# Fitting a minibinder to an arginine-bearing loop of DNA primase

An arginine just beyond a pair of glycines was the landmark of this site on DNA primase from *Tomitella fengzijianii*. It sat on a loop, next to strands bearing both nonpolar and positively charged side chains.

Target sequence: MTSVARWAARIGKRPVQVGGRSASPIDPRTWTTFDRVKHLPHGVMLGDGLACLDLDHCLQGDVLAPWAVDAITQLPAGSIIYTERSMSGDGVHVFHRAPEAPGRRRVVGGGAVETYSRARFIAVTGDRFEIEGTVGASAAS

Starting minibinder, 72 residues: DEEYDPDMTKEEWKLFKEMWKPMKPIFKPKDMPPAKKFFKVVAKDPDLKKEAKDEFKKNPGAYKKDGYPYNQ

Predicted starting complex, target first:
Amino acid sequence: MTSVARWAARIGKRPVQVGGRSASPIDPRTWTTFDRVKHLPHGVMLGDGLACLDLDHCLQGDVLAPWAVDAITQLPAGSIIYTERSMSGDGVHVFHRAPEAPGRRRVVGGGAVETYSRARFIAVTGDRFEIEGTVGASAAS
Amino acid sequence: DEEYDPDMTKEEWKLFKEMWKPMKPIFKPKDMPPAKKFFKVVAKDPDLKKEAKDEFKKNPGAYKKDGYPYNQ
């Protein structure tokens, strides 16, 4: 994940280049490497096999809601790259391999399951979240 | 009364003020705290600091709100 040039810094949730100019999830010329932004607030641009399962309001403490576990276990075995707690603190980003497809959102159990695999910037927190026992997929961070 | 932020060094504050002034029309007041955080990191890294200042000098119009990254 960090070896690709799909990174940008952020001001708040807005993707920016190092000098503060806007970055775009549809213009790779505005992206950079993780090494350039690793010490800045940053995020990653989805696409070319890099996808994110975005689980909103799925945590109570460190415990995943059953519907979130279900969503994670539906991912292909070995596809999970990296999992982190989102900026809200009660959500999770599951970065995984998947072909590009239209984004989807499903409201469930007081939260939401969103899938993205192209043309989208995801704020990366670095707050690694460990899924106990790798619920149907291997951890590959 | 000199403007400064007690949570920033003099060098950090100087860089932030210089870069934020042309950015202010584009951003909302709520964006100021995350912008301070962003430029504190830039100020600590000589390579990032040089890149940010060079880009600003090269194309100061690039900091205008344009809605799209290809506008320049």

Every structure and every verdict on binding here came from computation, and none from experiment. Each variant carried substitutions in the binder and was compared with the incumbent, the best design up to that point.

## Helix 3 and the target's arginine loop

The variant with p.Ile26Ala and p.Ala52Leu underperformed the starting design in silico. Binder Ile26, in helix 1, had only grazed target Arg14, while binder Ala52, in helix 3, had lain at the edge of target Val18 and Gly19. The variant could not be placed reliably on the target. Leucine may have crowded the loop, but its effect could not be separated from the loss of isoleucine.

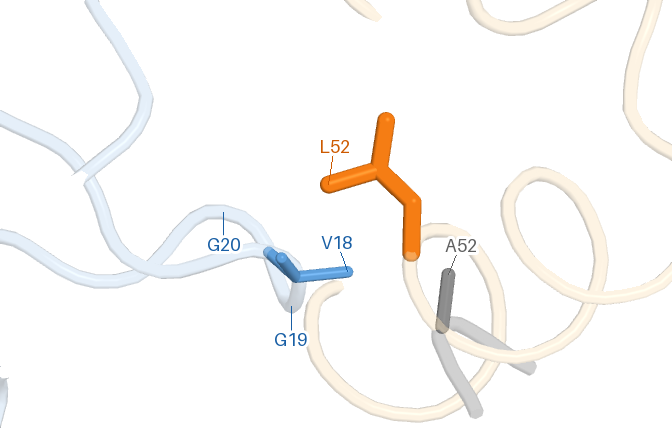
Close-up of p.Ala52Leu, with the old side chain gray, the new one orange, and target Val18, Gly19 and Gly20 blue. Dashes in these pictures mark polar contacts in a single prediction; the discussion ignores those that don't recur across predictions.

With p.Glu55Asp, the design outperformed the start by a wide margin in silico and became the incumbent. Binder Glu55, in helix 3, had rested against target Arg21 and formed a salt bridge with it. Aspartate, one methylene shorter, kept the bridge without the packing. Elsewhere, binder Phe38 gained contact with target Gly19 and Gly20, and binder Asn59 with Arg21. The shorter acid plausibly let the loop settle closer to the binder while preserving the charge pair.

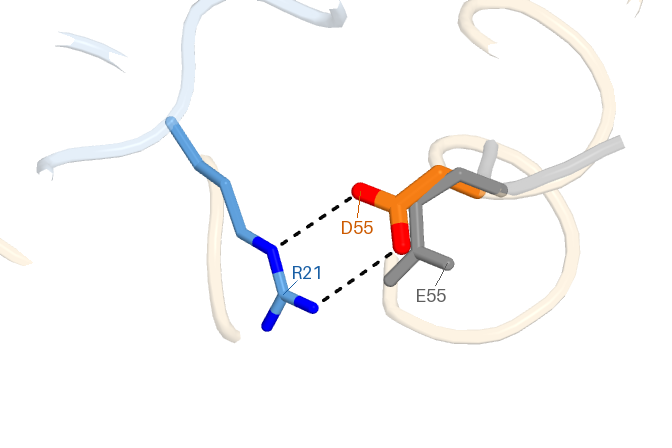
Close-up of p.Glu55Asp with target Arg21.

Combining p.Asp55Glu with p.Tyr68Ala gave a variant predicted to bind far worse. In the incumbent, Asp55 had paired with target Arg21, and the binder's loop residue Tyr68 had leaned on target Ser24 and Thr30. No dependable binding arrangement emerged. Restoring glutamate undid the previous gain, and removing the aromatic ring may have added to the cost.

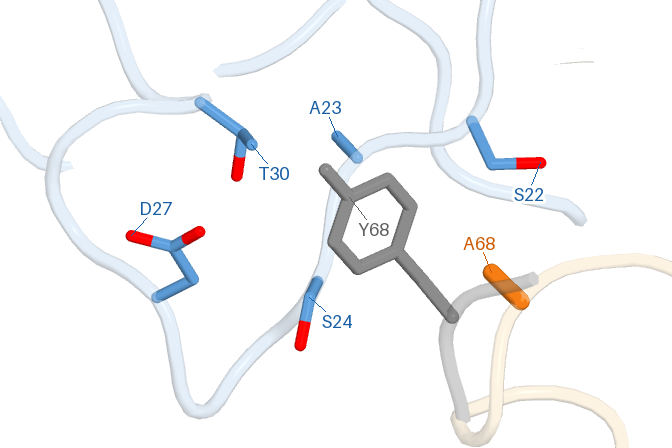
Close-up of p.Tyr68Ala with target Ser22, Ala23, Ser24, Asp27 and Thr30.

## The aromatic residues of helix 2 and their surroundings

The pair p.Phe38Tyr and p.Asp55Val underperformed heavily in silico. Binder Phe38, in helix 2, had nestled among target Ala9, Ile11, Val16, Val18, Gly19, Gly20 and Leu40. The variant's position on the target was uncertain, so only chemistry offered an explanation. Tyrosine would bring a hydroxyl into a largely nonpolar patch, and valine could not form the salt bridge to target Arg21. Either could have been responsible.

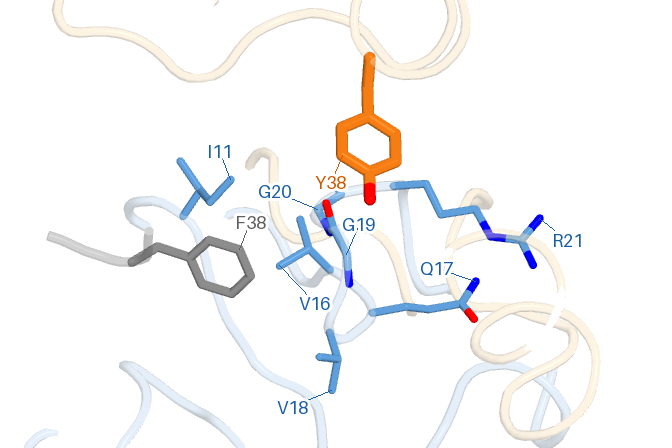
Close-up of p.Phe38Tyr, overlaid on the earlier design's pose, with target Ile11 and Val16 through Arg21.

A variant carrying p.Phe39Leu and p.Tyr68Phe was predicted to bind much worse than the incumbent. Binder Phe39, in helix 2, had merely brushed target Gly19, whereas binder Tyr68 had met target Ser24 and Thr30. The model found no convincing complex. Phe39 may have supported the binder's own fold, or the tyrosine hydroxyl may have suited its polar neighbours, but the contacts did not settle the matter.

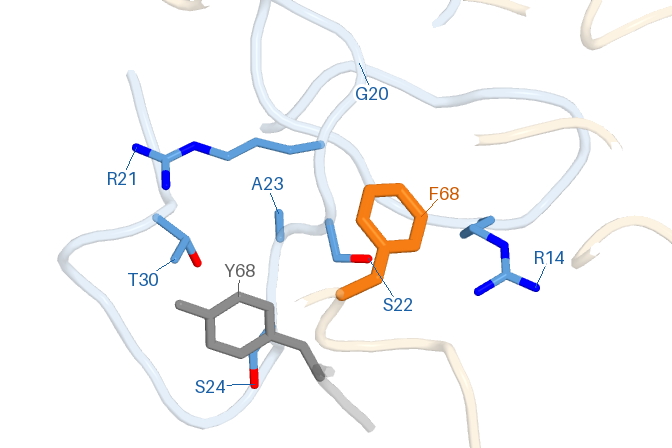
Close-up of p.Tyr68Phe, overlaid on the earlier design's pose, with target residues including Arg14, Ser24 and Thr30.

Together, p.Phe38Arg and p.Phe39Ser underperformed by a large margin in silico. Both rings were removed, one from the nonpolar patch around target Ile11 and Val16 and the other from beside target Gly19, and no trustworthy placement remained. Burying arginine's charge is generally costly, and serine is poor at both stabilizing helices and filling hydrophobic space, so both could have contributed.

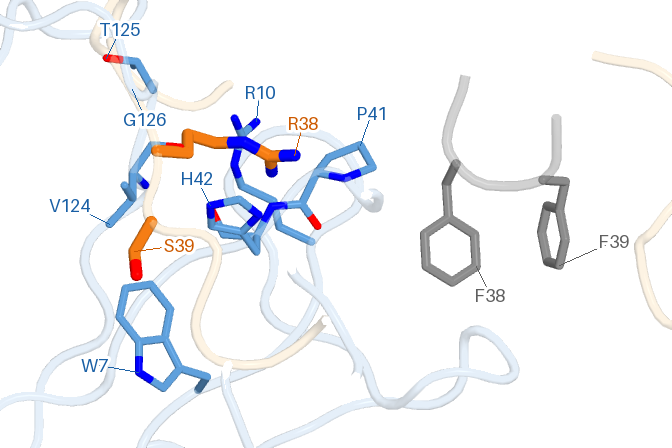
Close-up of p.Phe38Arg and p.Phe39Ser, overlaid on the earlier design's pose, with target residues including Trp7, Arg10, Pro41 and His42.

## The loop-facing side of helix 3

On its own, p.Asp55Tyr was predicted to make binding far worse. It replaced the acidic partner of target Arg21 with a bulky neutral ring, and the binding geometry became uncertain. Tyrosine can stack against arginine, but this position appeared to need both negative charge and short reach, which also fitted the results with glutamate and valine.

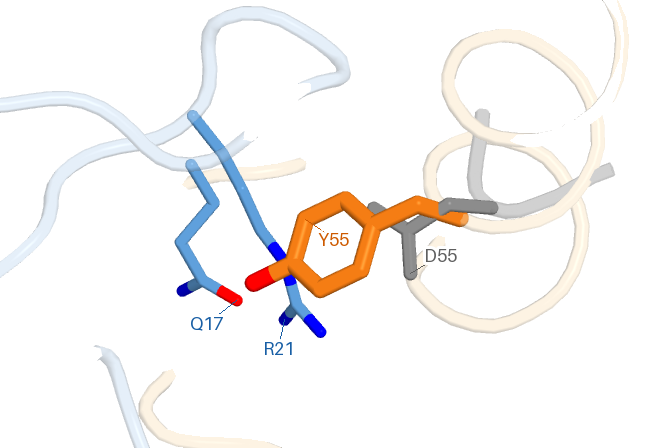
Close-up of p.Asp55Tyr, overlaid on the earlier design's pose, with target Gln17 and Arg21.

The p.Ala52Ser variant greatly underperformed in silico. Alanine had made only glancing contact with target Val18 and Gly19, yet adding one oxygen left no reliable model of the complex. Such light contact did not explain so large an effect. An unsatisfied hydroxyl near the valine, or serine's weaker preference for helices, might have been the cause.

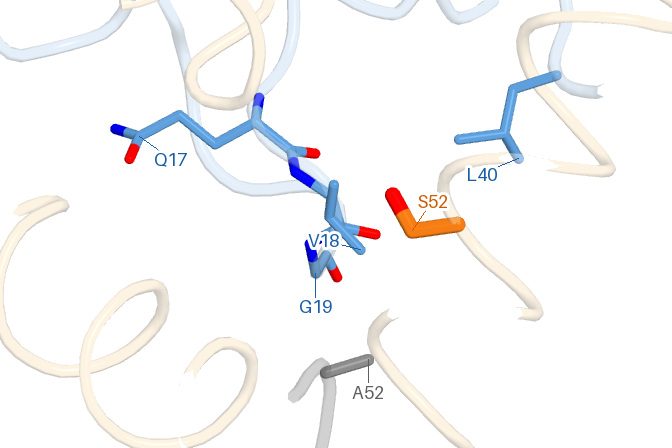
Close-up of p.Ala52Ser, overlaid on the earlier design's pose, with target Gln17, Val18, Gly19 and Leu40.

## Helix 2 and the binder's C-terminal region

The variant with p.Pro34Ala and p.Gly67Tyr was predicted to bind better, and both substitutions were carried forward. In helix 2, binder Pro34 had touched target Ile11 and Gly12, of which alanine retained Ile11. In the binder's C-terminal loop, Gly67 had scarcely reached target Ser22, whereas tyrosine lay along Ser22, Ala23 and Ser24. Meanwhile, binder Phe38 lost contact with target Val18, and binder Val41 with target His39. The surface covered by the new ring may have outweighed these losses, although alanine could also have steadied the helix.

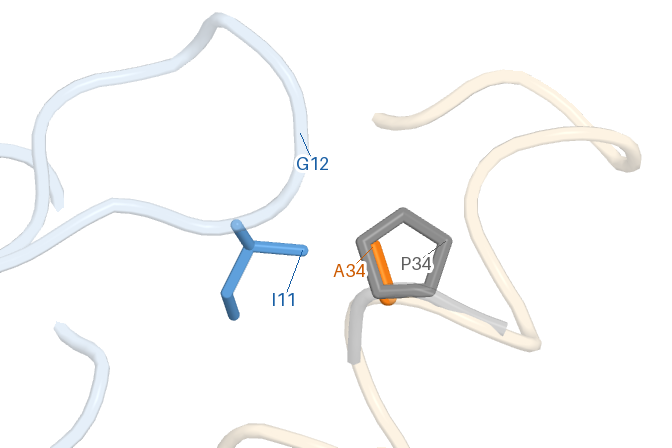
Close-up of p.Pro34Ala with target Ile11 and Gly12.

Introducing p.Ala62Glu left the design roughly level with the incumbent in silico, and it was not retained. Binder Ala62, in helix 4, had already touched target Arg21. Glutamate kept that contact and added a salt bridge, while binder Tyr68 picked up target Pro15. Since Arg21 already had binder Asp55 as a partner, another acid may have gained little beyond the cost of shedding its water.

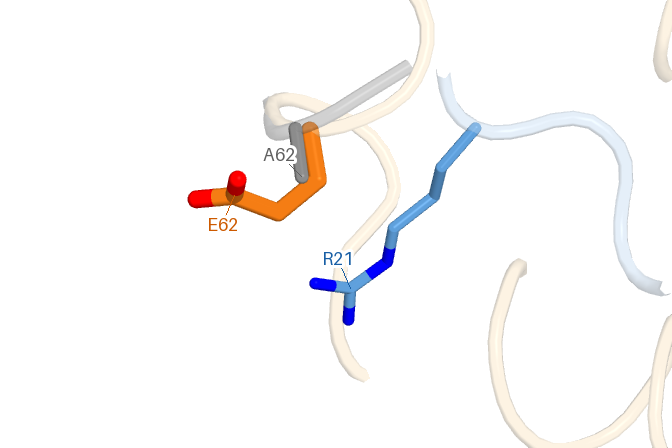
Close-up of p.Ala62Glu with target Arg21.

## Helices 1 and 2 along the target's strands

Predicted binding was far worse with p.Met19Ser and p.Phe38Leu. Binder Met19, in helix 1, had been only marginally in contact with target Gly19, while binder Phe38 had spanned target Ala9, Ile11, Val16, Gly19, Gly20 and Leu40. The variant had no well-defined placement. Leucine is nonpolar but may have been too small to cover this patch. Every replacement of Phe38 came with another substitution, however, so its importance remained an inference.

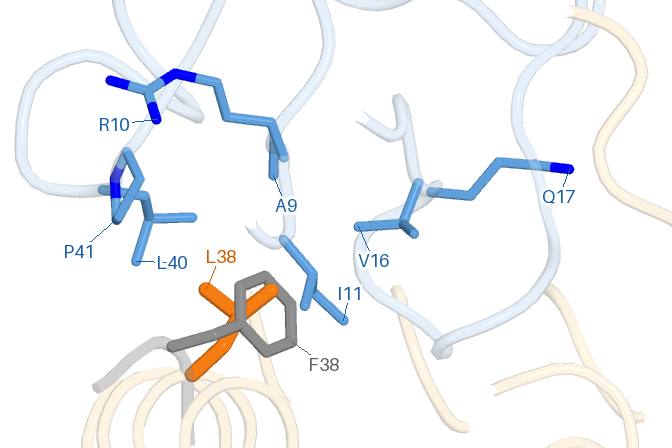
Close-up of p.Phe38Leu with target residues including Ala9, Ile11, Val16 and Leu40.

The combination of p.Asp31Glu and p.Val41Gly outperformed the incumbent in silico and replaced it. Both positions lay in helix 2. Binder Asp31 had skimmed target Ile11, whereas the longer glutamate formed a salt bridge with target Arg14. Binder Val41 had pressed on target Leu40, which glycine hardly reached.

The wider interface shifted too. Binder Val42 took up contact with target Leu40 as binder Phe38 lost it, binder Asp66 gained a backbone hydrogen bond to target Ser22, and binder Tyr67 reached target Val16. Binder Met23 left target Gly20, and binder Ile26 lost its backbone hydrogen bond to target Arg14. The new charge pair was a plausible source of the gain, but neither substitution was tested alone.

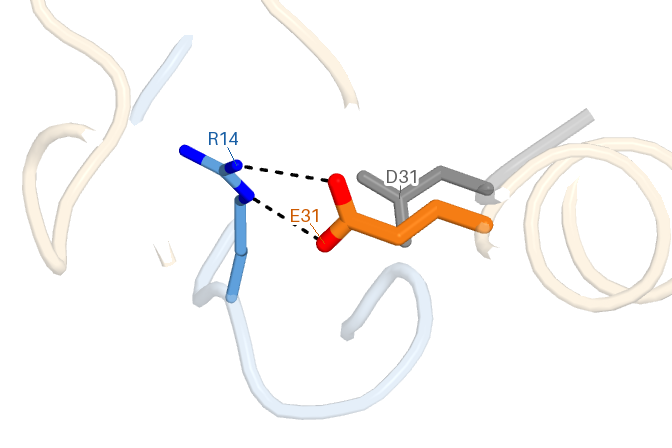
Close-up of p.Asp31Glu with target Arg14.

## Around target Gly19 and Leu40

With p.Leu48Ile and p.Tyr63Arg, the design underperformed severely in silico. At binder position 48, in helix 3, isoleucine preserved leucine's contacts with target Val18 and Leu40. Binder Tyr63, in helix 4, had hydrogen-bonded to the backbone of target Gly19 and covered Gly19 through Arg21, but arginine made no lasting contact. Binder Phe27, Ala52 and Tyr67 also lost their packing against target Arg14, Gly19 and Ser22, respectively. Position 63 seemed the likelier cause, since glycines expose backbone that suits a flat ring with a hydroxyl, and target Arg21 could repel another positive charge.

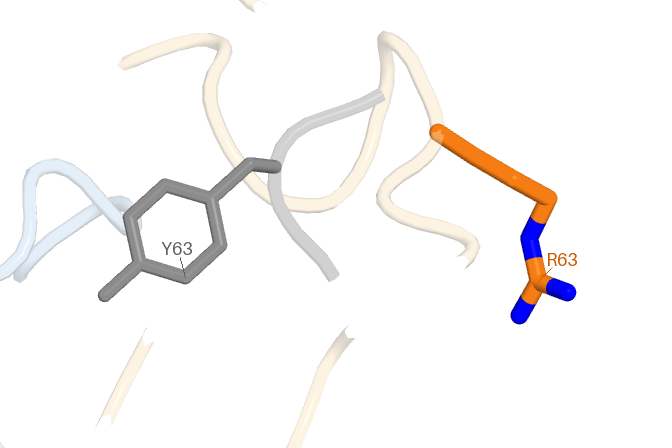
Close-up of p.Tyr63Arg, with the old binder overlaid on the new pose and no target residue near enough to be drawn.

The single substitution p.Gly41Gln gave a design predicted to bind much worse. Where glycine had lightly touched target Leu40, glutamine made only faint contact with His39, Leu40 and Pro41. Binder Lys37 lost target Pro41, binder Tyr67 lost target Val16, and binder Asp66 exchanged its hydrogen bond to target Ser22 for a salt bridge with target Arg14. New contacts from binder Glu51 to target Val18 and binder Tyr68 to Arg14 apparently did not compensate. A long polar side chain may have disturbed a fit that had accommodated valine and glycine.

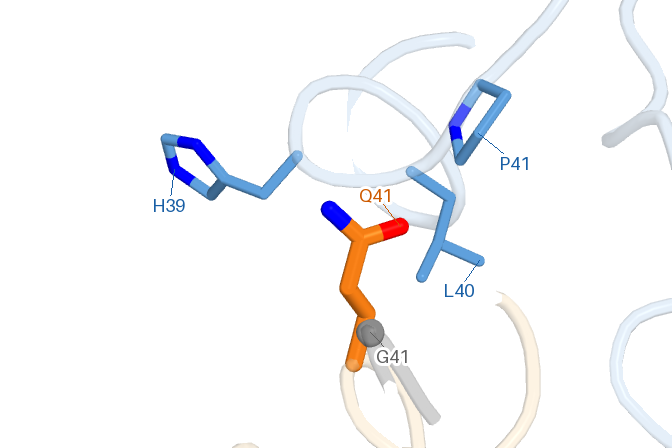
Close-up of p.Gly41Gln with target His39, Leu40 and Pro41.

In silico, p.Ala52Val underperformed the incumbent. Valine sat against target Gly19 as alanine had, but binder Tyr63 lost its hydrogen bond to that glycine. Binder Val42 also left target Leu40, and binder Asp66 again traded its bond to target Ser22 for a salt bridge with Arg14. Binder Met23 regained target Gly20, and binder Ile26 its backbone bond to target Arg14. The branched side chain may have nudged the target loop out of its preferred position.

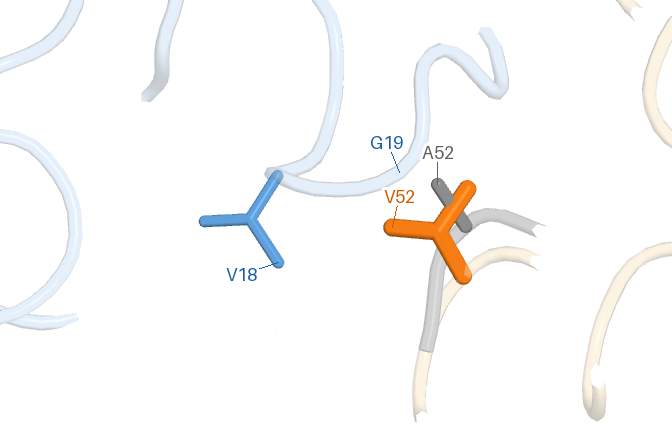
Close-up of p.Ala52Val with target Val18 and Gly19.

Applied to this later incumbent, p.Ile26Ala and p.Ala52Leu were again predicted to make binding worse. Binder residue 26 still only grazed target Arg14, and leucine, like alanine, rested on target Gly19. The backbone hydrogen bond from binder Asp66 to target Ser22 disappeared. The local contacts explained little, although the result with valine suggested that extra bulk at position 52 played a part.

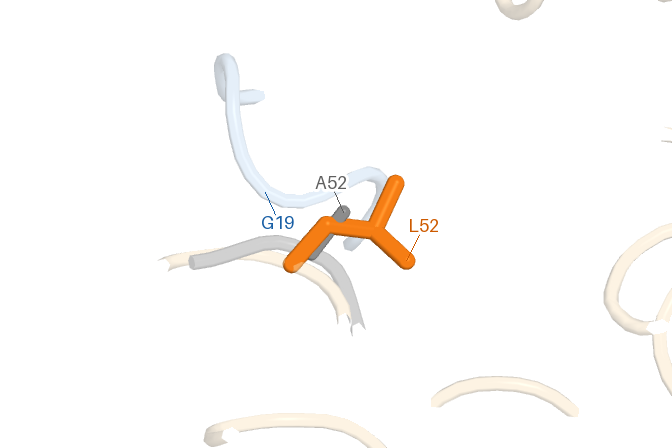
Close-up of p.Ala52Leu with target Gly19.

## The whole interface

The best design carried p.Asp31Glu, p.Pro34Ala, p.Val41Gly, p.Glu55Asp and p.Gly67Tyr. It was predicted to bind far better than the start, and its interface was modelled with confidence.

Final sequence: DEEYDPDMTKEEWKLFKEMWKPMKPIFKPKEMPAAKKFFKGVAKDPDLKKEAKDDFKKNPGAYKKDYYPYNQ

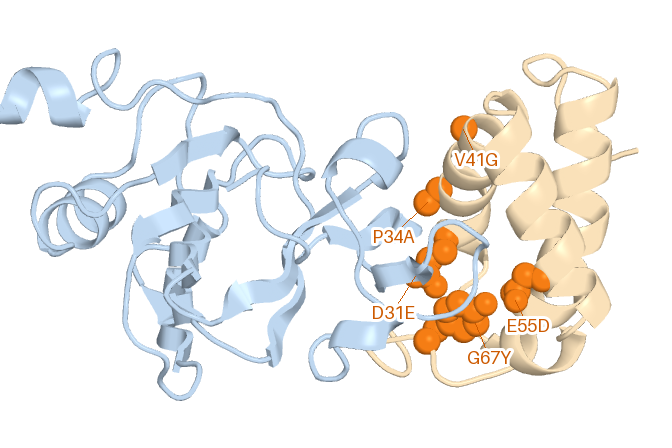
The final complex, with the target pale blue, the binder pale orange, and side chains that differ from the start shown as orange spheres.

The predictions favored a nonpolar centre, with binder Phe38 over target Ala9, Ile11, Val16 and Val18. Binder Phe27, Ala34 and Ala35 surrounded target Ile11, and binder Val42 and Leu48 covered target Leu40. Along the target's arginine loop, binder Tyr63 and Tyr67 supplied flat rings and hydrogen bonds to the backbone, although the evidence for these aromatic positions came from paired substitutions.

Around that centre, the predictions favored acids matched in length to the target's arginines. The clearest case was binder Asp55 opposite Arg21, accompanied by binder Glu31 opposite Arg14 and binder Glu51 opposite Arg36. Small residues fared best at binder positions 52 (alanine) and 41 (glycine). The predictions argued against a longer or uncharged residue at 55, bulk or polarity at 52, glutamine at 41 and, less directly, replacing the rings at 38, 39, 63 or 68.